# Editing a two-helix minibinder against a Nostocales phosphatase-like domain

The surface covered by the binder was a largely nonpolar patch of helices, bordered by loops and strands. It belonged to a beta-lactamase hydrolase-like protein phosphatase-like domain-containing protein from Nostocales, and the 70-residue minibinder lay across it with both helices.

Target sequence: MTDSKKVSDDVSITGQVTPEQLQQAAENGFKSVLNLRSPDETGFLNDEQQRATAAGLEYANVPLKPTEANQELTEVAIKEIENLPKPVLIHCAAGARAGGIALIATAINQNLTYE

Starting binder: SLKKEILMRQATVFTKQLIKWLARHLTRKMRKEAGPGASEEQRERGLRKIRKELKKTYRAMQKFWREFIN

Computed backbone of the complex, before any changes:
Amino acid sequence: MTDSKKVSDDVSITGQVTPEQLQQAAENGFKSVLNLRSPDETGFLNDEQQRATAAGLEYANVPLKPTEANQELTEVAIKEIENLPKPVLIHCAAGARAGGIALIATAINQNLTYE
Amino acid sequence: SLKKEILMRQATVFTKQLIKWLARHLTRKMRKEAGPGASEEQRERGLRKIRKELKKTYRAMQKFWREFIN
Repeated sequence: MTDSKKVSDDVSITGQVTPEQLQQAAENGFKSVLNLRSPDETGFLNDEQQRATAAGLEYANVPLKPTEANQELTEVAIKEIENLPKPVLIHCAAGARAGGIALIATAINQNLTYE
Repeated sequence: SLKKEILMRQATVFTKQLIKWLARHLTRKMRKEAGPGASEEQRERGLRKIRKELKKTYRAMQKFWREFIN
């Protein structure tokens, strides 16, 4: 958790979390976790949902590959951010996918302040 | 190193695909809000705002990747 990066009041991002870090996230006031890793990635925690839920966090998984931003899965990830209780902690392996998705969500939420 | 170069190439591909998604999303939203009766000038203003937002987001993503790959 000390390595997480706050993107907005509602959204922070990090790399792969440990079970201890999930507990710390809940204690620090996070309400949900969005995992962007694919289940076939080396280092994917198969029991992460169980552990997040046990810590009191709502959990979602949207499997985005690191080299391919699938257009449909990108939209799913954006909708999950909208739907998950805040603050949300978004993570992948190293944080790069999480950061990209969070920045896109931020751009959408600014409602294109054209004025 | 070779590992960092591979990660930077992957991050570049990911960033470009996300920017493409955002451009499609914002263009759809602009067209829906403007409707079929929008003037050429209204469309041009909308497109300029979209390009500005895309550039801002791209710059933020480049900065972000540098922090995490280096």

All structures and outcomes here came from computation, with nothing measured in an assay. Each candidate added one edit to the baseline, the best design up to that point, and was carried forward only where it is said to have become the baseline.

## p.Ile50Glu

Binder Ile50, in helix 2, had no stable contact with the target. Predicted affinity after p.Ile50Glu stood below the baseline's. No reliable pose emerged, perhaps because a charge disturbed packing between the binder's helices.

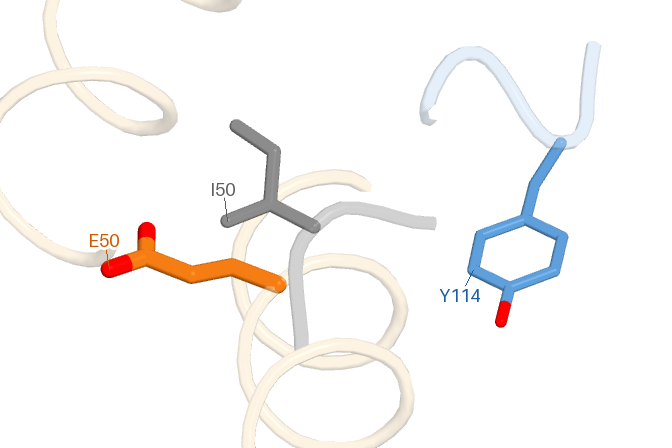
The p.Ile50Glu site near target Tyr114, with the old side chain gray, the new one orange and the target residue blue. Each close-up shows one of several predicted models, with close polar atoms joined by dashes; only those that persist from model to model count as bonds in the text.

## p.Arg24Asn

Binder Arg24, in helix 1, only grazed target Gln71. With p.Arg24Asn, computed affinity was maintained. Asparagine brushed the same residue, suggesting that arginine's length and charge contributed little.

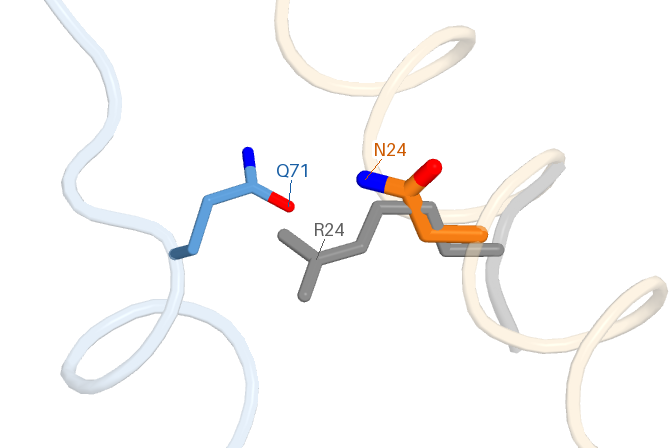
The p.Arg24Asn site beside target Gln71.

## p.Gly46Ala

Binder Gly46, in helix 2, lacked a consistent target partner. Modelling suggested that p.Gly46Ala did not affect recognition. Alanine found no partner either, and its small methyl group apparently fitted harmlessly.

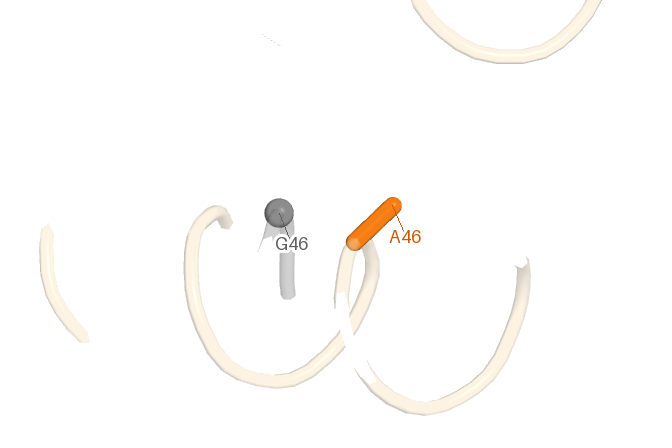
The p.Gly46Ala site, with no target residue close enough to draw.

## p.Leu18Ala

Binder Leu18, in helix 1, rested against target Thr74, Gly100 and Ile104. In predicted binding, p.Leu18Ala made the candidate inferior to the baseline. The binder could not be placed reliably, plausibly because alanine left a hollow in the nonpolar interface.

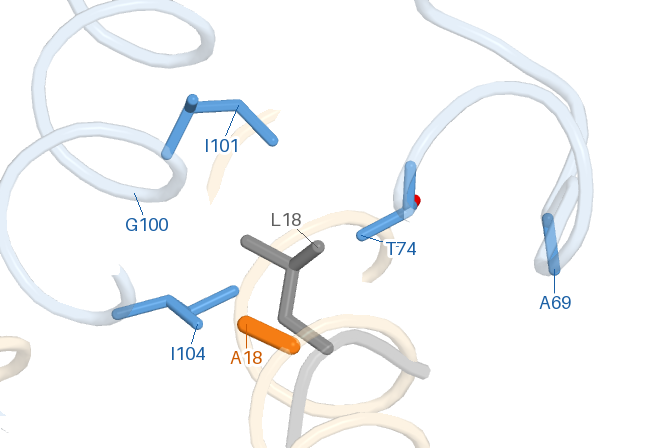
The p.Leu18Ala site among target Thr74, Gly100 and Ile104.

## p.Ala34Leu

Binder Ala34, late in helix 1, made no lasting target contact. The p.Ala34Leu edit was predicted to improve binding, and this candidate became the baseline. Leucine reached Tyr114 and Glu115 in the target's C-terminal tail, while binder Glu33 and Ile50 also met that tyrosine. The larger side chain probably helped cradle the ring.

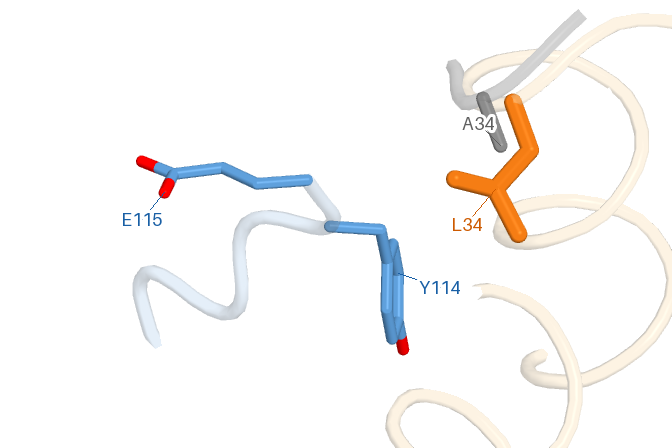
The p.Ala34Leu site with target Tyr114 and Glu115.

## p.Gln10Arg

Binder Gln10, in helix 1, lightly touched target Pro66. Modelled affinity after p.Gln10Arg stood level with the baseline's. Arginine lay against target Thr67, an uncharged loop residue that seemingly offered it little.

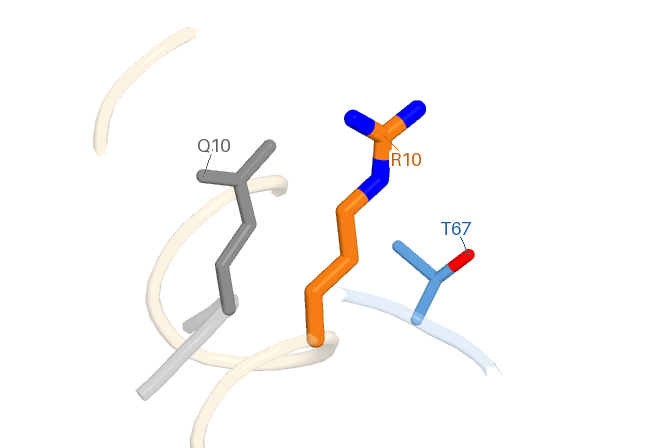
The p.Gln10Arg site beside target Thr67.

## p.Trp21Gln

Binder Trp21, in helix 1, spanned target Gln71, Thr74, Glu75, Ile78, Ile104 and Ile108. After p.Trp21Gln, predicted affinity held steady. Glutamine touched target Gln71 and hydrogen-bonded to the backbone of target Ala69, whose loop also gained contacts from binder Phe14 and Leu18. These gains may have offset the lost ring.

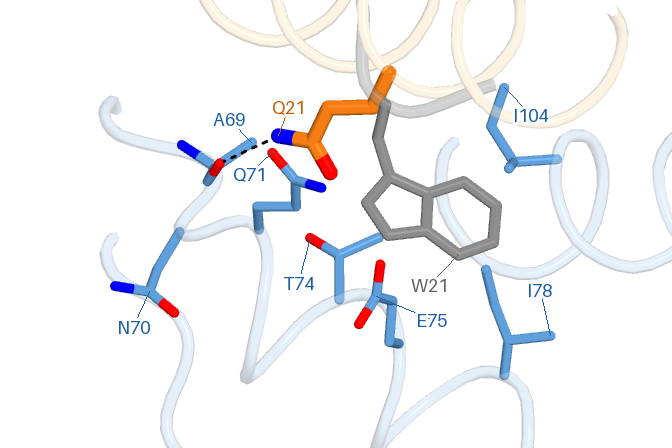
The p.Trp21Gln site with target Ala69, Gln71, Ile78 and Ile104.

## p.Leu22Phe

Binder Leu22, in helix 1, sat on target Ile104 and Ala107. Calculations suggested that p.Leu22Phe left recognition unchanged. Phenylalanine additionally reached target Ile108, but binder His25 lost that contact. Despite gains elsewhere, the extra bulk may mostly have redistributed packing.

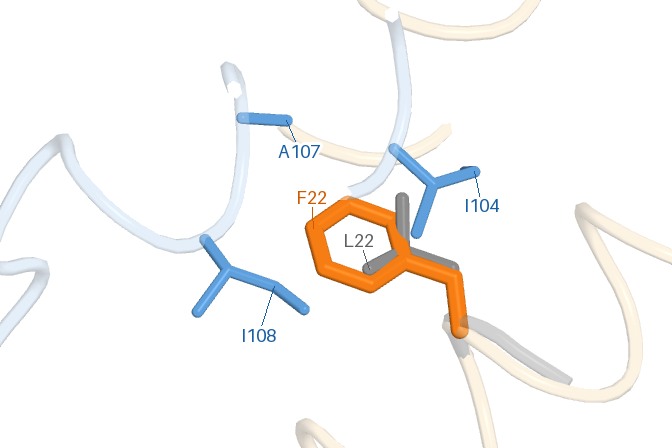
The p.Leu22Phe site with target Ile104, Ala107 and Ile108.

## p.Met30Ile

Binder Met30, in helix 1, leaned on target Tyr114. The p.Met30Ile candidate was expected to bind less well than the baseline. Isoleucine met target Thr113 instead, and binder Ile50 also lost the tyrosine. A shorter, branched side chain probably followed the ring less well than flexible methionine.

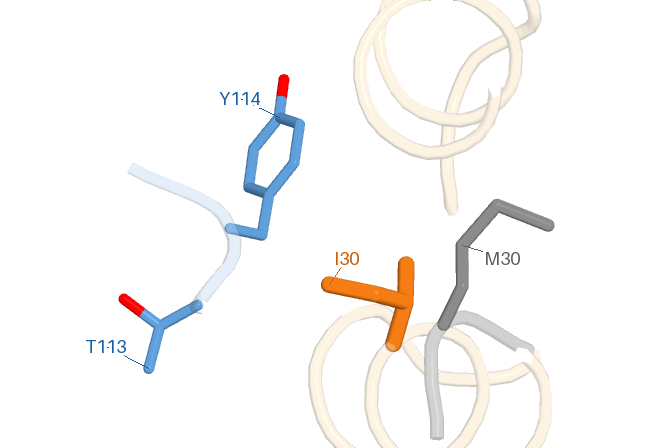
The p.Met30Ile site with target Thr113 and Tyr114.

## p.Trp21Phe

Binder Trp21 still bridged the target helices bearing Ile78 and Ile104. The p.Trp21Phe edit improved computed binding, and this candidate became the baseline. Phenylalanine kept every partner except target Ile108, while binder Phe14 gained target Glu68 and Ala69, and binder Leu18 also reached that alanine. Like glutamine, the smaller ring may have let helix 1 approach the loop, but with most nonpolar packing preserved.

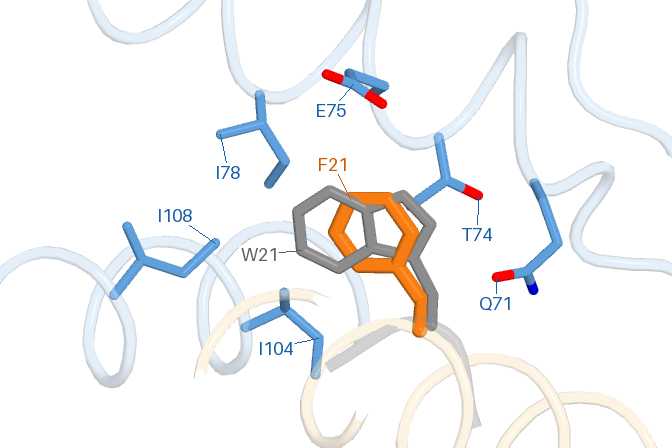
The p.Trp21Phe site with target Thr74, Ile78, Ile104 and Ile108.

## p.Glu53Trp

Binder Glu53, in helix 2, contacted target Ala107 and Leu112. Predicted affinity after p.Glu53Trp fell below the baseline's. Tryptophan lay on target Gln110 and Asn111 instead. Binder Lys29 lost its hydrogen bond to that asparagine and binder Leu34 left target Tyr114, suggesting that bulk displaced the tail.

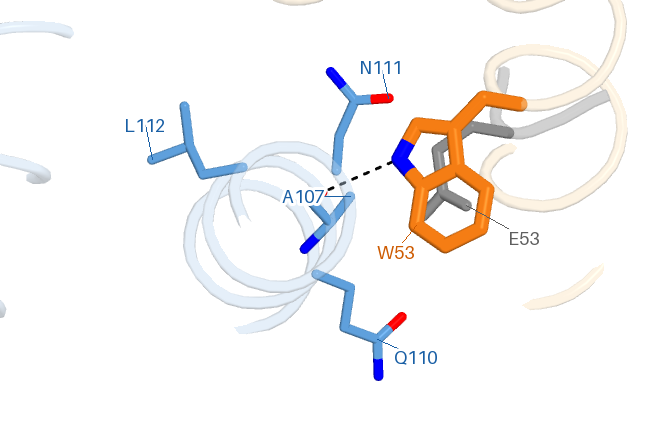
The p.Glu53Trp site with target Ala107, Gln110, Asn111 and Leu112.

## p.Gly46Lys

Binder Gly46 now just skimmed target Tyr114. With p.Gly46Lys, computed affinity worsened sharply. Lysine only grazed target Glu115, while binder Leu34 and Gln42 lost packing against target Tyr114 and Glu115, respectively. Since alanine had been tolerated on an earlier baseline, the long, charged side chain probably crowded the tail.

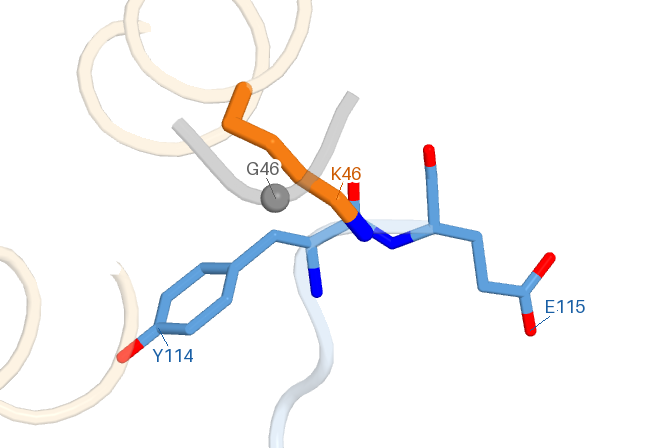
The p.Gly46Lys site with target Tyr114 and Glu115.

## p.Phe68Met

Binder Phe68, near the end of helix 2, covered target Ala94, Gly95 and Ala96. Modelling suggested that p.Phe68Met enhanced recognition, and this candidate became the baseline. Methionine kept the first two partners. Far away, binder Glu33 gained a hydrogen bond to the backbone of target Tyr114, and binder Lys49 met target Leu112. A flexible side chain may have let the binder settle better.

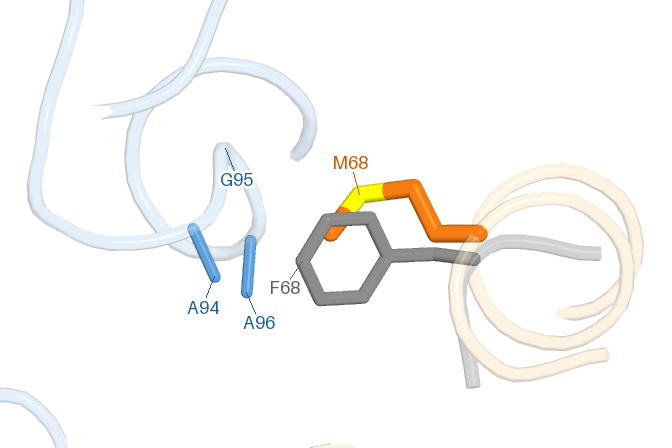
The p.Phe68Met site with target Ala94, Gly95 and Ala96.

## p.Phe21Lys

Binder Phe21 nestled among target Gln71, Thr74, Glu75, Ile78 and Ile104. In predicted binding, p.Phe21Lys made the candidate far inferior to the baseline. No trustworthy pose resulted. Neutral glutamine had been tolerated here, so burying a charge beside the isoleucines was the likelier problem.

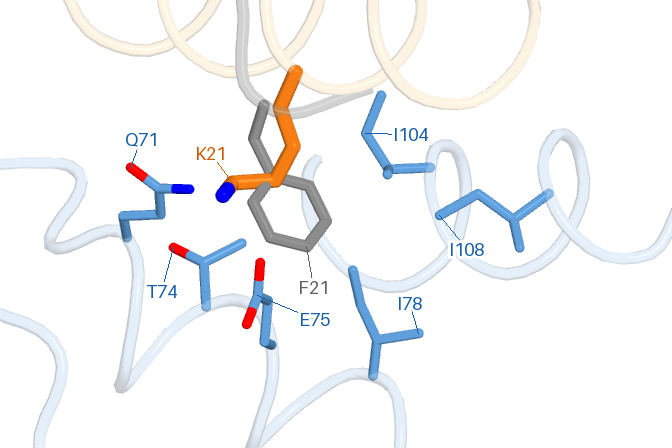
The p.Phe21Lys site with target Glu75, Ile78 and Ile104.

## p.Phe64Thr

Binder Phe64, in helix 2, touched target Lys5, Ile13, Gly95, Ala96 and Gly99. The p.Phe64Thr edit was predicted to improve binding, and this candidate became the baseline. Threonine kept only the lysine. However, binder Val13 and Phe14 gained target Thr67 and Leu64, respectively, and binder Gln17 hydrogen-bonded to the backbone of target Thr67. Removing bulk possibly let helix 1 sit closer to that loop.

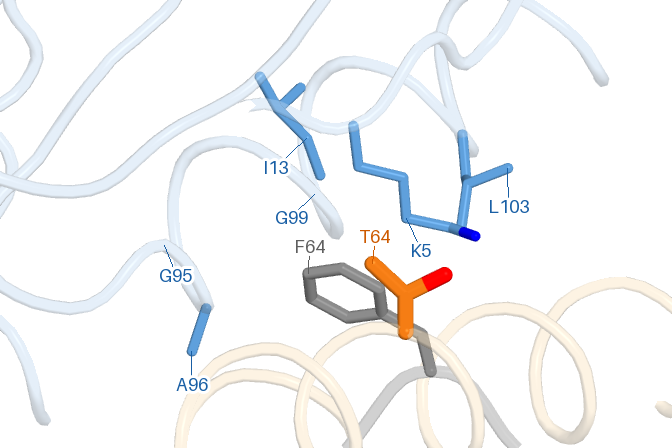
The p.Phe64Thr site with target Lys5, Ile13, Gly95 and Gly99.

## p.Met61Ile

Binder Met61, in helix 2, lay over target Gly100, Leu103 and Ile104. Modelled affinity after p.Met61Ile stood below the baseline's. Isoleucine missed target Ile104, and the loop contacts just gained by helix 1 disappeared. Methionine's reach probably helped seat both helices.

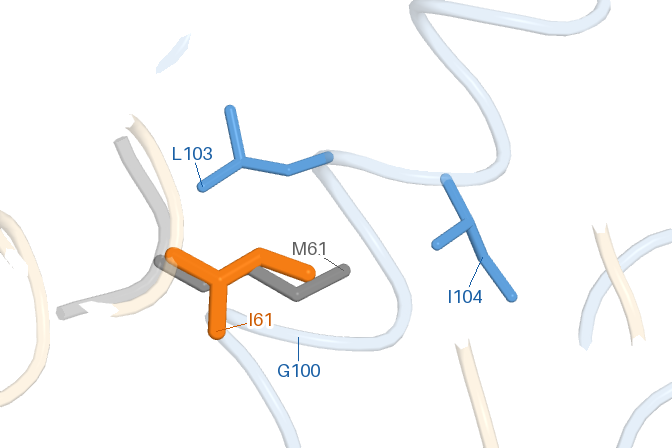
The p.Met61Ile site with target Gly100, Leu103 and Ile104.

## p.Gln42Arg

Binder Gln42, in helix 2, touched target Glu115 and hydrogen-bonded to its backbone. With p.Gln42Arg, predicted affinity was maintained. Arginine kept both interactions, but binder Leu34 and Arg45 lost theirs with the glutamate, perhaps cancelling any benefit from the positive charge.

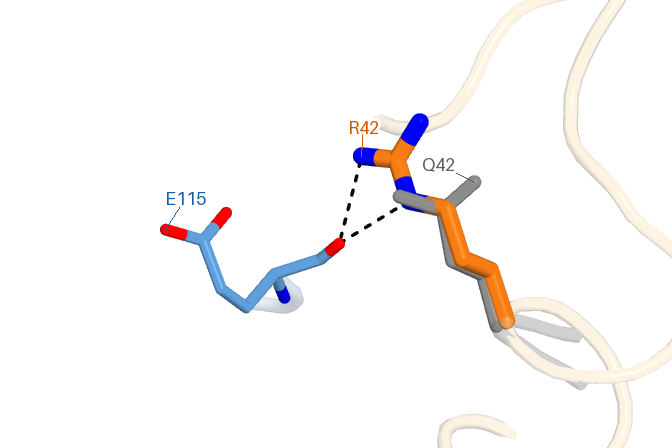
The p.Gln42Arg site beside target Glu115.

## p.Glu67Asp

Binder Glu67, in helix 2, formed a salt bridge with target Lys5. Calculations suggested that p.Glu67Asp did not affect recognition. Aspartate preserved the bridge, so side-chain length apparently mattered little.

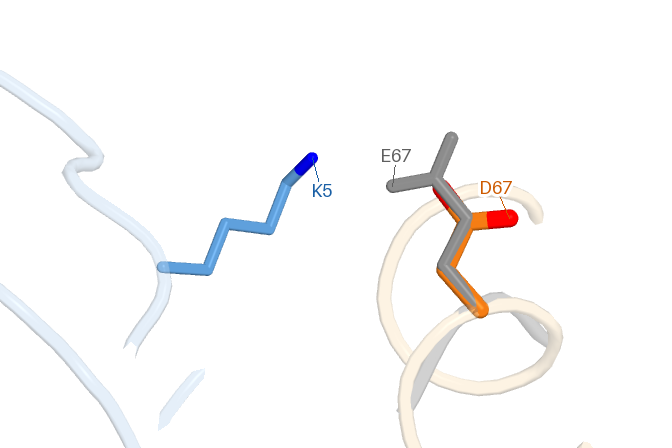
The p.Glu67Asp site beside target Lys5.

## p.Arg45His

Binder Arg45, in helix 2, hydrogen-bonded to the backbone of target Glu115. In expected binding, p.Arg45His left the candidate on par with the baseline. Histidine had no stable partner, and binder Glu33 and Gln42 lost some tail contacts. New packing by binder Leu18 on target Ile101 and binder Lys29 on target Tyr114 may have compensated.

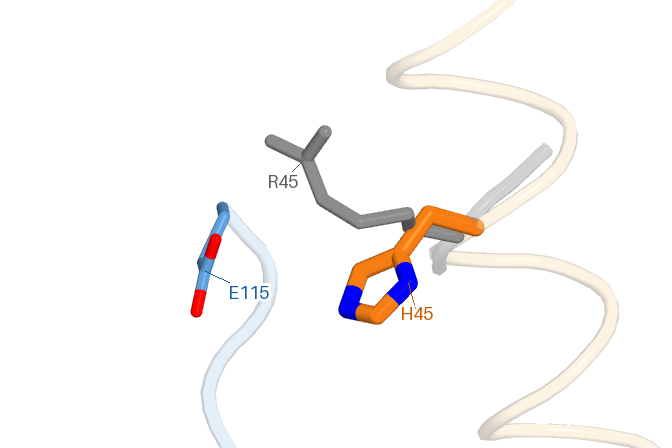
The p.Arg45His site near target Glu115.

## The resulting design

The best design overall was the p.Phe64Thr candidate, which carried p.Trp21Phe/p.Ala34Leu/p.Phe64Thr/p.Phe68Met. Its predicted binding was far better than that of the start, and its interface was modelled with confidence.

Final binder: SLKKEILMRQATVFTKQLIKFLARHLTRKMRKELGPGASEEQRERGLRKIRKELKKTYRAMQKTWREMIN

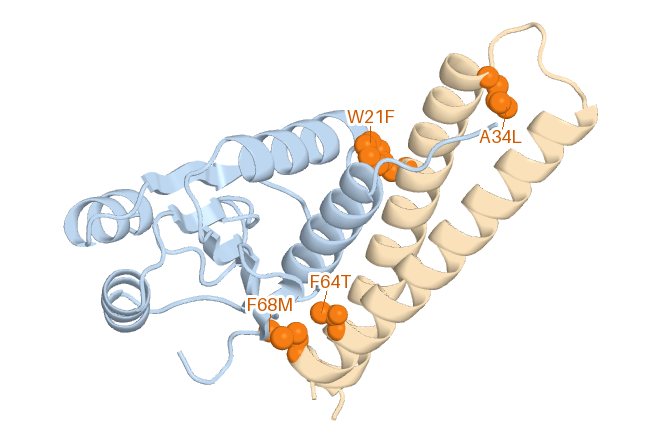
The final complex, with the target pale blue, the binder pale orange and side chains differing from the start as orange spheres.

## What this target wants from a binder

The predictions favored a nonpolar core of binder Leu18, Phe21, Leu22 and Met61 around target Ile104. Phenylalanine was the best residue tried at binder position 21, and longer side chains did better at 18 and 61. At the tail, the predictions favored binder Met30, Leu34 and Ile50 around target Tyr114, with a small residue at binder position 46.

Near target Lys5 and Gly95, threonine at binder position 64 and methionine at 68 outranked phenylalanines, although each touched less of the target itself. Either acidic residue served at binder position 67, and positions 10, 24, 42 and 45 tolerated the polar swaps tried.

The predictions argued against glutamate at binder position 50, alanine at 18, isoleucine at 30 or 61, tryptophan at 53 and, most strongly, lysine at 21 or 46.